# Varying a nanobody against the small subunit of nitrite reductase

The starting design was a nanobody (VHH) modelled lying along a strand of its target, the small subunit of nitrite reductase (NADH) from Bacillales.

Target sequence: MSVTREMVKVMRLEELKPQIGKEVRVGDESVALFRLSNGEVRAVSNRCPHKNGPLAEGIVSGEFVFCPLHDWKISLTTGEVQKPDDGCIQTYETAVIDGYVYIGGLKEHEKHHPDR

Starting design: QLQLVESGGGLVQPGGSLRLSCAASGFSVTDDDEAWVRQPHGKGLEYIATINAGGGSTWYSDSVKGRFTISRDNAKNTLYLQMNSLKPEDTAMYYCARLEPLSPDLIEIYKGQGTQVTVSS

The two are predicted to dock like this:
């Protein structure tokens, strides 16, 4: 059975400079995009778990971003905040197709049964 | 009923070649862009080659550019991937995919069941 996945085109890859984050808005989501030094693309929530610092403005080192407000170190691969801090952020599926960056796996808000 | 059926995978030595096929039914391969996508065991999906609906434009990821060639035969409604100079790093499950545009910035991706390619000495 074929697997269906919806992906949103957000920018050309050349617009995503290595190690400089870029914010994009997809529906209600603020997403921080990064191109790592190895060329791979990462997409995470732009909201740091501590006081919602804008992660797209953070300094990138390796696979990590440092939140600009309080320097929380967050893995762009797993979304996990590194010790001594704690927390995690949403990560998103990415694809590079025909020179464009796509984002998928957007978080669905918690849903309730219709008759609840 | 839409179907994508990949074939042609197998075991090959480094430096060898394989040609993958993807038979489409329920739509014409000229209706939308198509892609080859691969997934190494325990890793994510990598989109490695595309061909547009008109057939005149192709794109390749840097990992395969110069070694792999996407093509299709519209009369047979079949997509192909010619893989040359294979490396162990090319070992993966290979899928063909239909890239259906839903709006200018949104695509829906249909992926087949896949065919295994294993490159080892």

All structures and binding outcomes here were computed, not measured. Residues are numbered sequentially along each chain, not by an antibody scheme.

The binder's Asp105, Ile107, Ile109 and Lys111 made backbone-to-backbone hydrogen bonds with the target's Lys9, Met7, Arg5 and Val3, respectively, much as neighbouring strands pair in a sheet. The binder's Tyr47 and Trp59 covered a second patch, formed by the target's Ala95, Ile97 and Asp98. Each step made one substitution in the best design so far, and only predicted improvements were carried forward.

## Tyrosine 110 to isoleucine

The binder's Tyr110 only grazed the target's Ser2, Val3 and Thr4. With isoleucine there, the binder was predicted to hold the target about as before. Isoleucine brushed the same residues, suggesting that the aromatic ring added little.

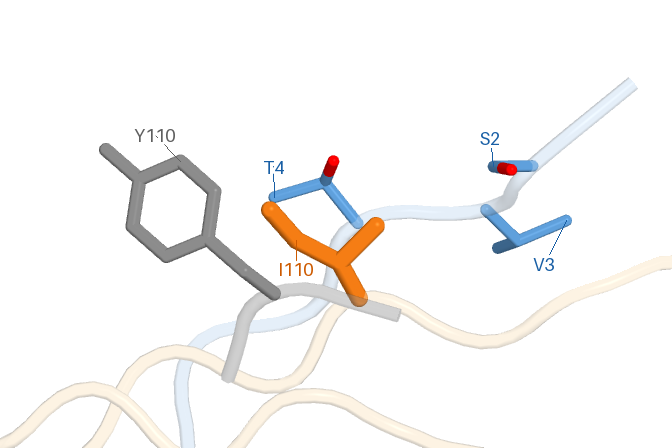
Tyrosine 110 (gray) to isoleucine (orange), with the target's Ser2, Val3 and Thr4 in blue. These views use one predicted model apiece and draw its polar contacts as dashes; the text goes by what most predictions agree on, which may be fewer bonds.

## Tryptophan 59 to tyrosine

Consider next the binder's Trp59, which rested on the target's Ile97 and Asp98. Changing it to tyrosine hardly altered predicted binding. The smaller ring kept no consistent contact with the target, so the contacts do not explain why it was tolerated.

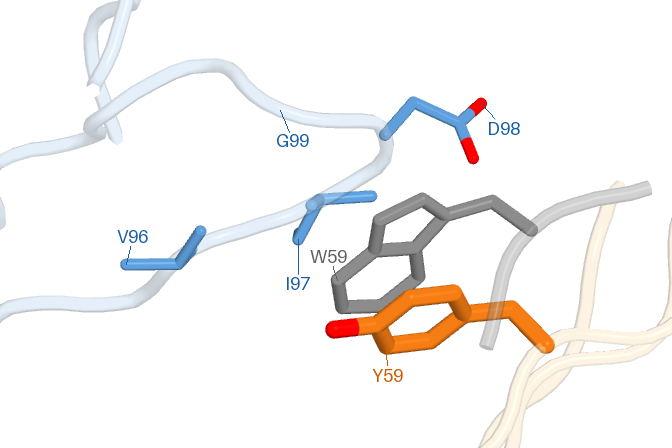
Tryptophan 59 to tyrosine, beside the target's Val96, Ile97, Asp98 and Gly99.

## Glycine 55 to aspartate

The binder's Gly55 had no lasting contact with the target. Versus the starting design, the aspartate variant was predicted to be the stronger binder, and it became the best design so far. Asp55 made no lasting contact either, leaving the gain unexplained.

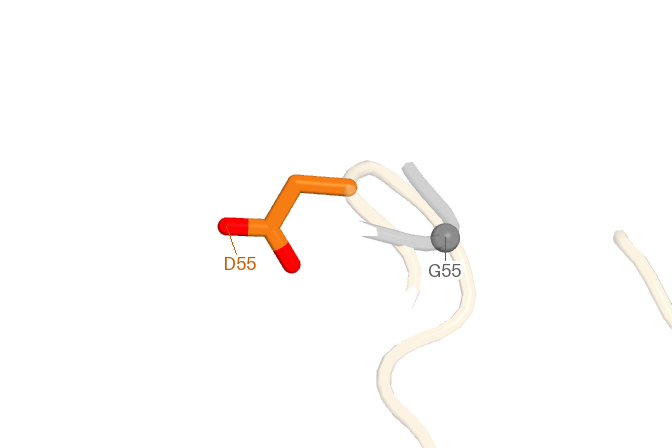
Glycine 55 to aspartate, with no target residue near enough to draw.

## Proline 104 to methionine

The binder's Pro104 lightly touched the target's Lys9. The computed effect of methionine on binding was negligible. Its longer side chain found no regular partner on the target, and the rigidity of proline appeared dispensable here.

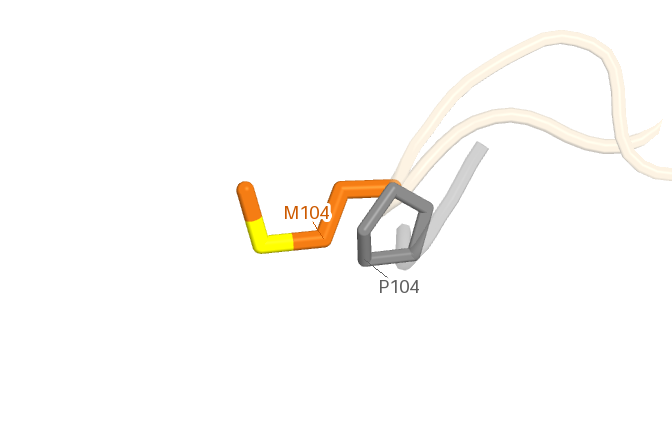
Proline 104 to methionine, with no target residue within drawing range.

## Threonine 50 to tryptophan

The binder's Thr50 just reached the target's Ile97. With tryptophan, the binder was expected to bind far less avidly. It could no longer be placed reliably on the target, perhaps because the bulky double ring crowded the space near Ile97.

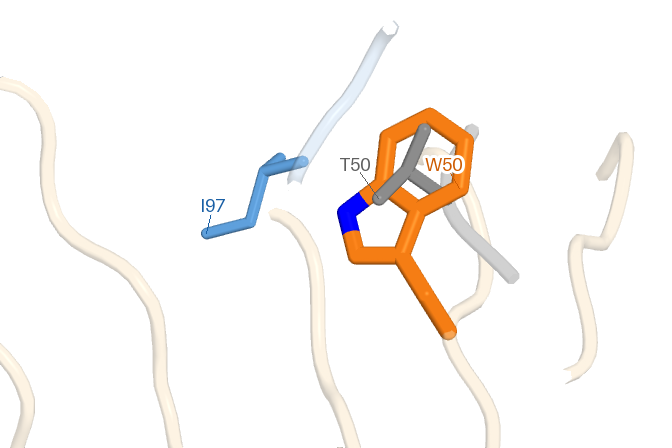
Threonine 50 to tryptophan, next to the target's Ile97.

## Tyrosine 110 to phenylalanine

Return to the binder's Tyr110, which in the best design so far leaned on the target's Thr4. Phenylalanine made little difference to predicted binding. Its ring lay against the target's Ser2 instead, so neither the hydroxyl nor the exact resting place seemed important.

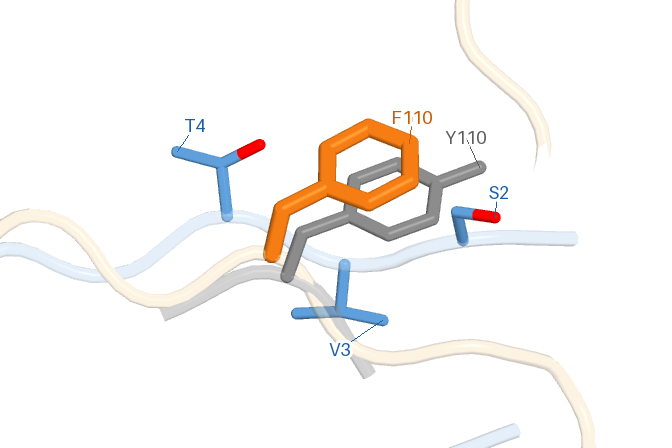
Tyrosine 110 to phenylalanine, near the target's Ser2, Val3 and Thr4.

## Proline 101 to lysine

The binder's Pro101 had no regular partner on the target. Against the best design so far, the lysine variant was modelled as the stronger binder, and Lys101 was kept alongside Asp55. It also lacked a regular partner. Altered loop flexibility or longer-range attraction might have contributed, but the contacts gave no answer.

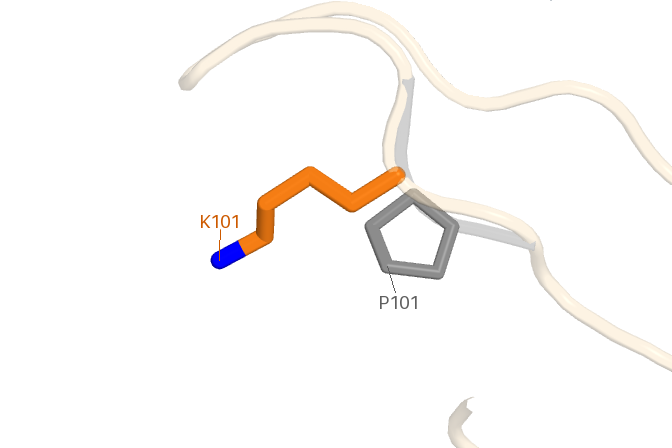
Proline 101 to lysine, with no target residue close enough to show.

## Isoleucine 109 to leucine

The binder's Ile109 paired its backbone with the target's Arg5 and pressed against Met7. The predicted effect of leucine was strongly unfavorable, and no dependable binding arrangement emerged. These side chains are alike in size and hydrophobicity, so shape probably mattered: isoleucine branches closer to the backbone, which tends to suit strands.

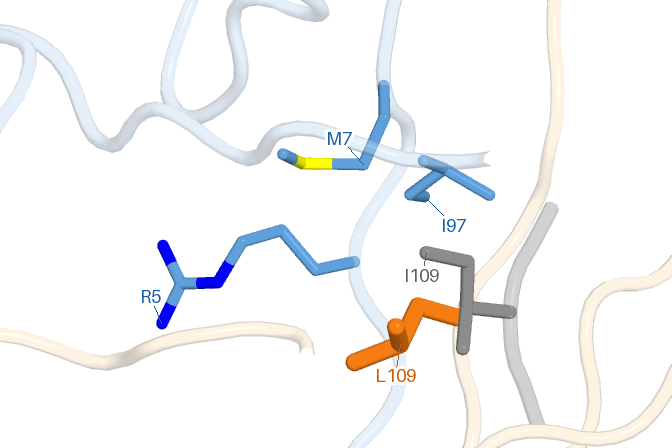
Isoleucine 109 to leucine, with the target's Arg5, Met7 and Ile97.

## Leucine 106 to isoleucine

By this step, the binder's Leu106 only skimmed the target's Glu6, Met7 and Val8. With isoleucine, the binder was expected to bind much as before. Faint contacts with Met7 and Val8 remained, and such a loose fit probably placed few demands on shape.

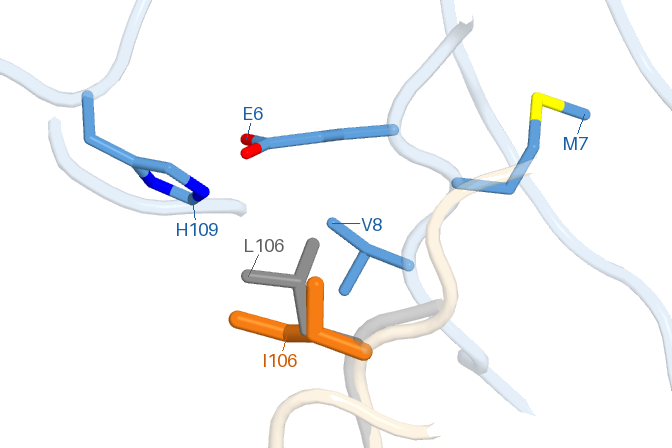
Leucine 106 to isoleucine, with the target's Glu6, Met7, Val8 and His109.

## Isoleucine 107 to asparagine

Now take the binder's Ile107, which bonded to the backbone of the target's Met7 and nestled against both Met7 and Tyr102. Asparagine hurt predicted binding severely, leaving the binder's position uncertain. A polar amide was probably a poor match for this largely hydrophobic surface, and asparagine is also less inclined to form strands.

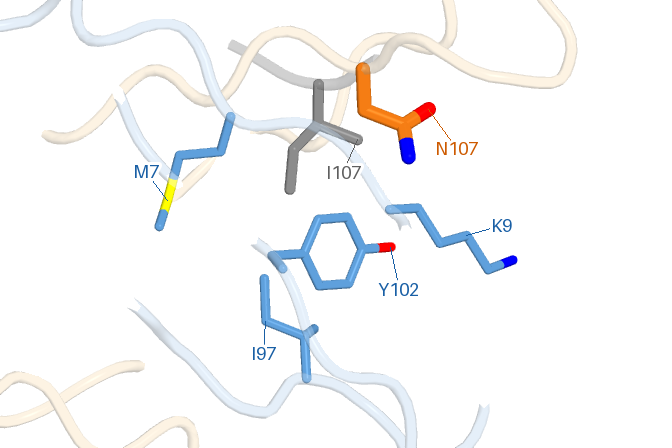
Isoleucine 107 to asparagine, among the target's Met7, Lys9, Ile97 and Tyr102.

## Leucine 106 to serine

The binder's Leu106, in light contact with the target's Glu6, Met7 and Val8, was next changed to serine. Versus the best design so far, this was predicted to be about as good a binder.

Serine sat against Val8. Elsewhere, the binder's Lys111 lost its backbone bond to the target's Val3, and its Gln113 no longer rested on the target's Met1. The close approach of like charges between binder Glu108 and target Glu6 also disappeared, so costs and benefits may have cancelled.

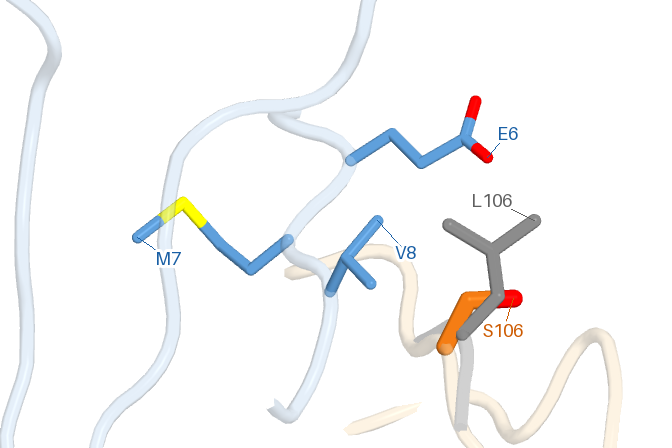
Leucine 106 to serine, beside the target's Glu6, Met7 and Val8.

## Glutamate 108 to leucine

The binder's Glu108 lay against the target's Thr4 and Glu6, bringing two negative charges together. The computed effect of leucine was roughly neutral. It contacted the target's Thr4, Arg5 and Glu6, while the binder's Leu102 lost its packing against Glu6. Trading the charge for a hydrophobic group was apparently not enough to help.

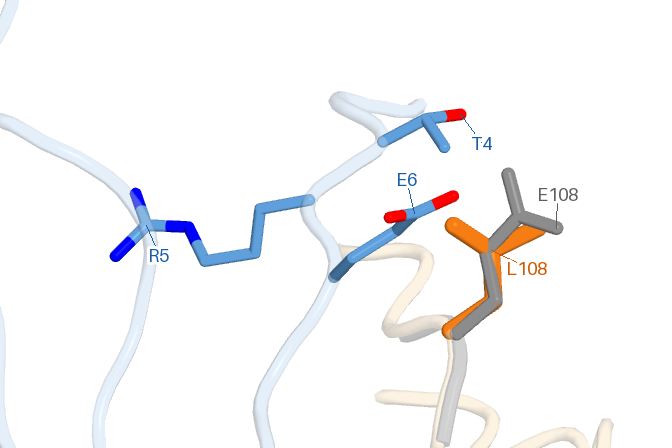
Glutamate 108 to leucine, facing the target's Thr4, Arg5 and Glu6.

## Glutamate 108 to arginine

The same Glu108, still beside the target's Thr4 and Glu6, was then changed to arginine. With this substitution, the binder was predicted to bind more avidly, and Arg108 was carried forward with Asp55 and Lys101.

Arginine kept both contacts and formed a salt bridge with Glu6, although the binder's Gln113 stopped packing against the target's Met1. Since uncharged leucine had not helped, the gain probably came from adding an attraction rather than merely removing a repulsion.

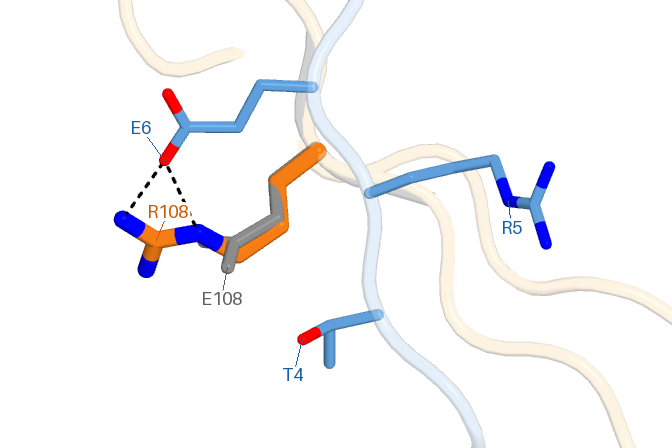
Glutamate 108 to arginine, facing the target's Thr4, Arg5 and Glu6.

## Tryptophan 59 to histidine

Look again at the binder's Trp59, which now spanned the target's Val96, Ile97, Asp98 and Gly99. Histidine hurt predicted binding. It retained only Asp98, while the binder's Leu106 gained packing against the target's Val8. Lost coverage cannot be the whole reason, because tyrosine had shed contacts without penalty in the starting design. Histidine's smaller, more polar ring or the intervening substitutions may have mattered.

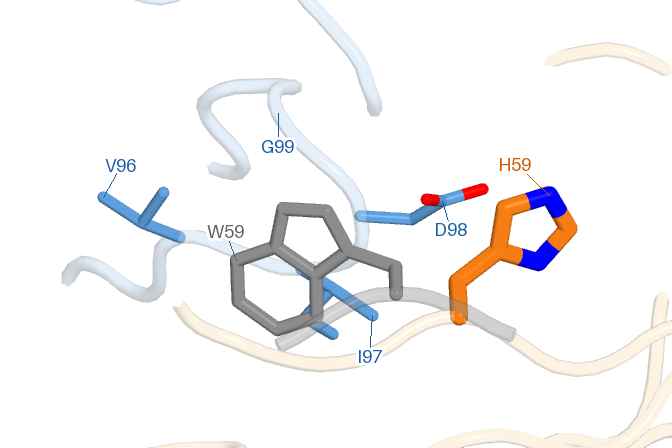
Tryptophan 59 to histidine, beside the target's Val96, Ile97, Asp98 and Gly99.

## Threonine 50 to serine

The binder's Thr50 made glancing contact with the target's Ile97 and Asp98. Compared with the best design so far, the serine variant was modelled as a similarly good binder. It kept both faint contacts. Taken with the tryptophan result, this suggested a position suited to small side chains.

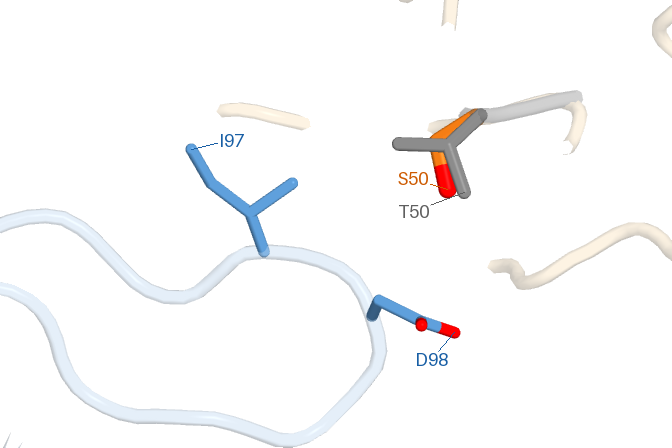
Threonine 50 to serine, near the target's Ile97 and Asp98.

## Isoleucine 109 to lysine

The binder's Ile109 still held the backbone of the target's Arg5 and lay against Met7. The predicted effect of lysine was highly unfavorable, with no trustworthy placement of the binder. Lysine probably spoiled the fit against Met7, and its positive charge may also have been unwelcome near Arg5.

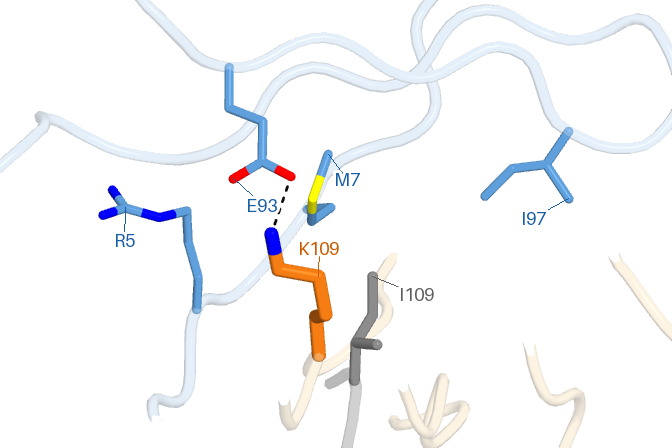
Isoleucine 109 to lysine, with the target's Arg5, Met7, Glu93 and Ile97.

## Isoleucine 109 to aspartate

Aspartate next replaced the binder's Ile109, the partner of the target's Arg5 and Met7. With it, the binder was expected to bind less avidly.

Asp109 kept the backbone pairing and added packing, another hydrogen bond and a salt bridge, all with Arg5. It gave up Met7, which the binder's Tyr47 now contacted. The new polar bonds may have softened the loss of isoleucine's fit without making up for it.

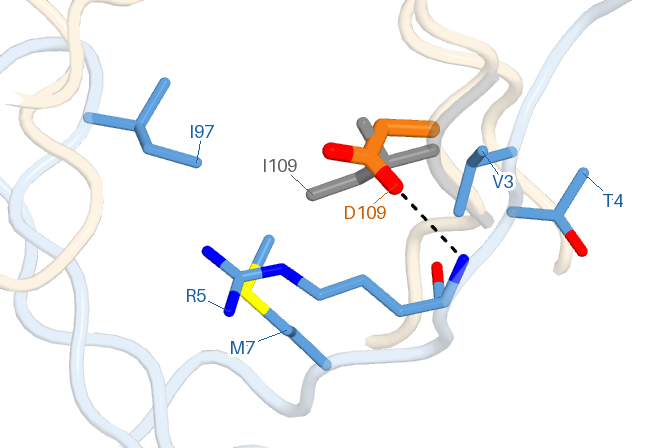
Isoleucine 109 to aspartate, with the target's Val3, Thr4, Arg5, Met7 and Ile97.

## Isoleucine 109 to histidine

Consider histidine in place of the same Ile109, beside the target's Arg5 and Met7. It greatly weakened predicted binding. His109 kept the backbone bond but leaned on Arg5 instead of Met7, and the binder's Arg108 lost its packing against the target's Thr4. Backbone pairing alone seemed insufficient without a well-fitted side chain on Met7.

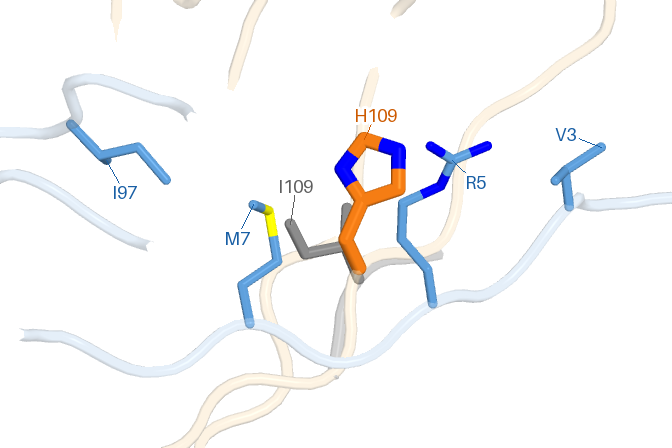
Isoleucine 109 to histidine, with the target's Val3, Arg5, Met7 and Ile97.

## Aspartate 105 to glutamate

The binder's Asp105 shared a backbone hydrogen bond with the target's Lys9. Versus the best design so far, the glutamate variant was predicted to bind about equally well. The bond persisted, probably because main-chain pairing was indifferent to the extra side-chain carbon.

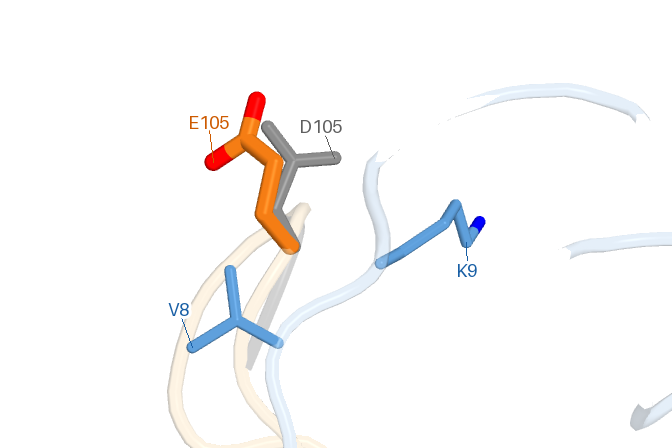
Aspartate 105 to glutamate, beside the target's Val8 and Lys9.

## The best design and what this target wants

The best design overall combined glycine 55 to aspartate, proline 101 to lysine and glutamate 108 to arginine. Its predicted binding was far better than that of the starting design, and its interface was modelled with confidence.

Final design: QLQLVESGGGLVQPGGSLRLSCAASGFSVTDDDEAWVRQPHGKGLEYIATINAGDGSTWYSDSVKGRFTISRDNAKNTLYLQMNSLKPEDTAMYYCARLEKLSPDLIRIYKGQGTQVTVSS

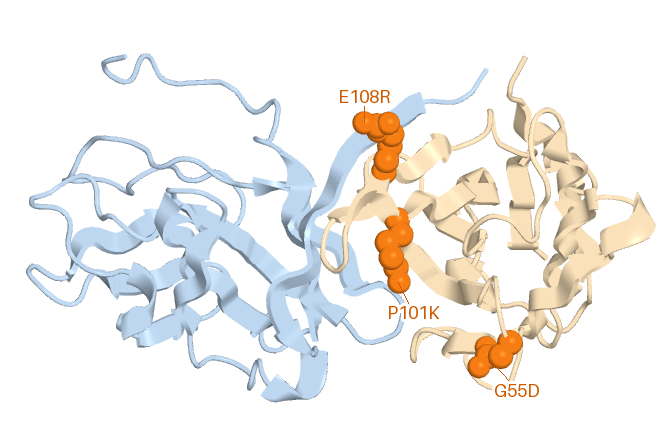
The whole final complex, with the target pale blue, the binder pale orange and the side chains that differ from the start as orange spheres.

The predictions favor a binder that pairs with the target's strand from Val3 to Lys9 through backbone positions 105, 107, 109 and 111. They favor isoleucine at both 107 and 109, against the target's Met7, and arginine at 108, opposite its Glu6. Around the target's Ile97, the preferred binder has Tyr47, a large aromatic residue at 59 and a small one at 50. Binder Asp55 and Lys101 are also favored, for reasons the contacts do not reveal, while positions 104, 105, 106 and 110 tolerated the side chains tried.

The predictions argue against great bulk at binder position 50, histidine at 59 and a polar residue such as asparagine at 107. They also disfavor replacing Ile109, where every alternative tried, even leucine, weakened modelled binding.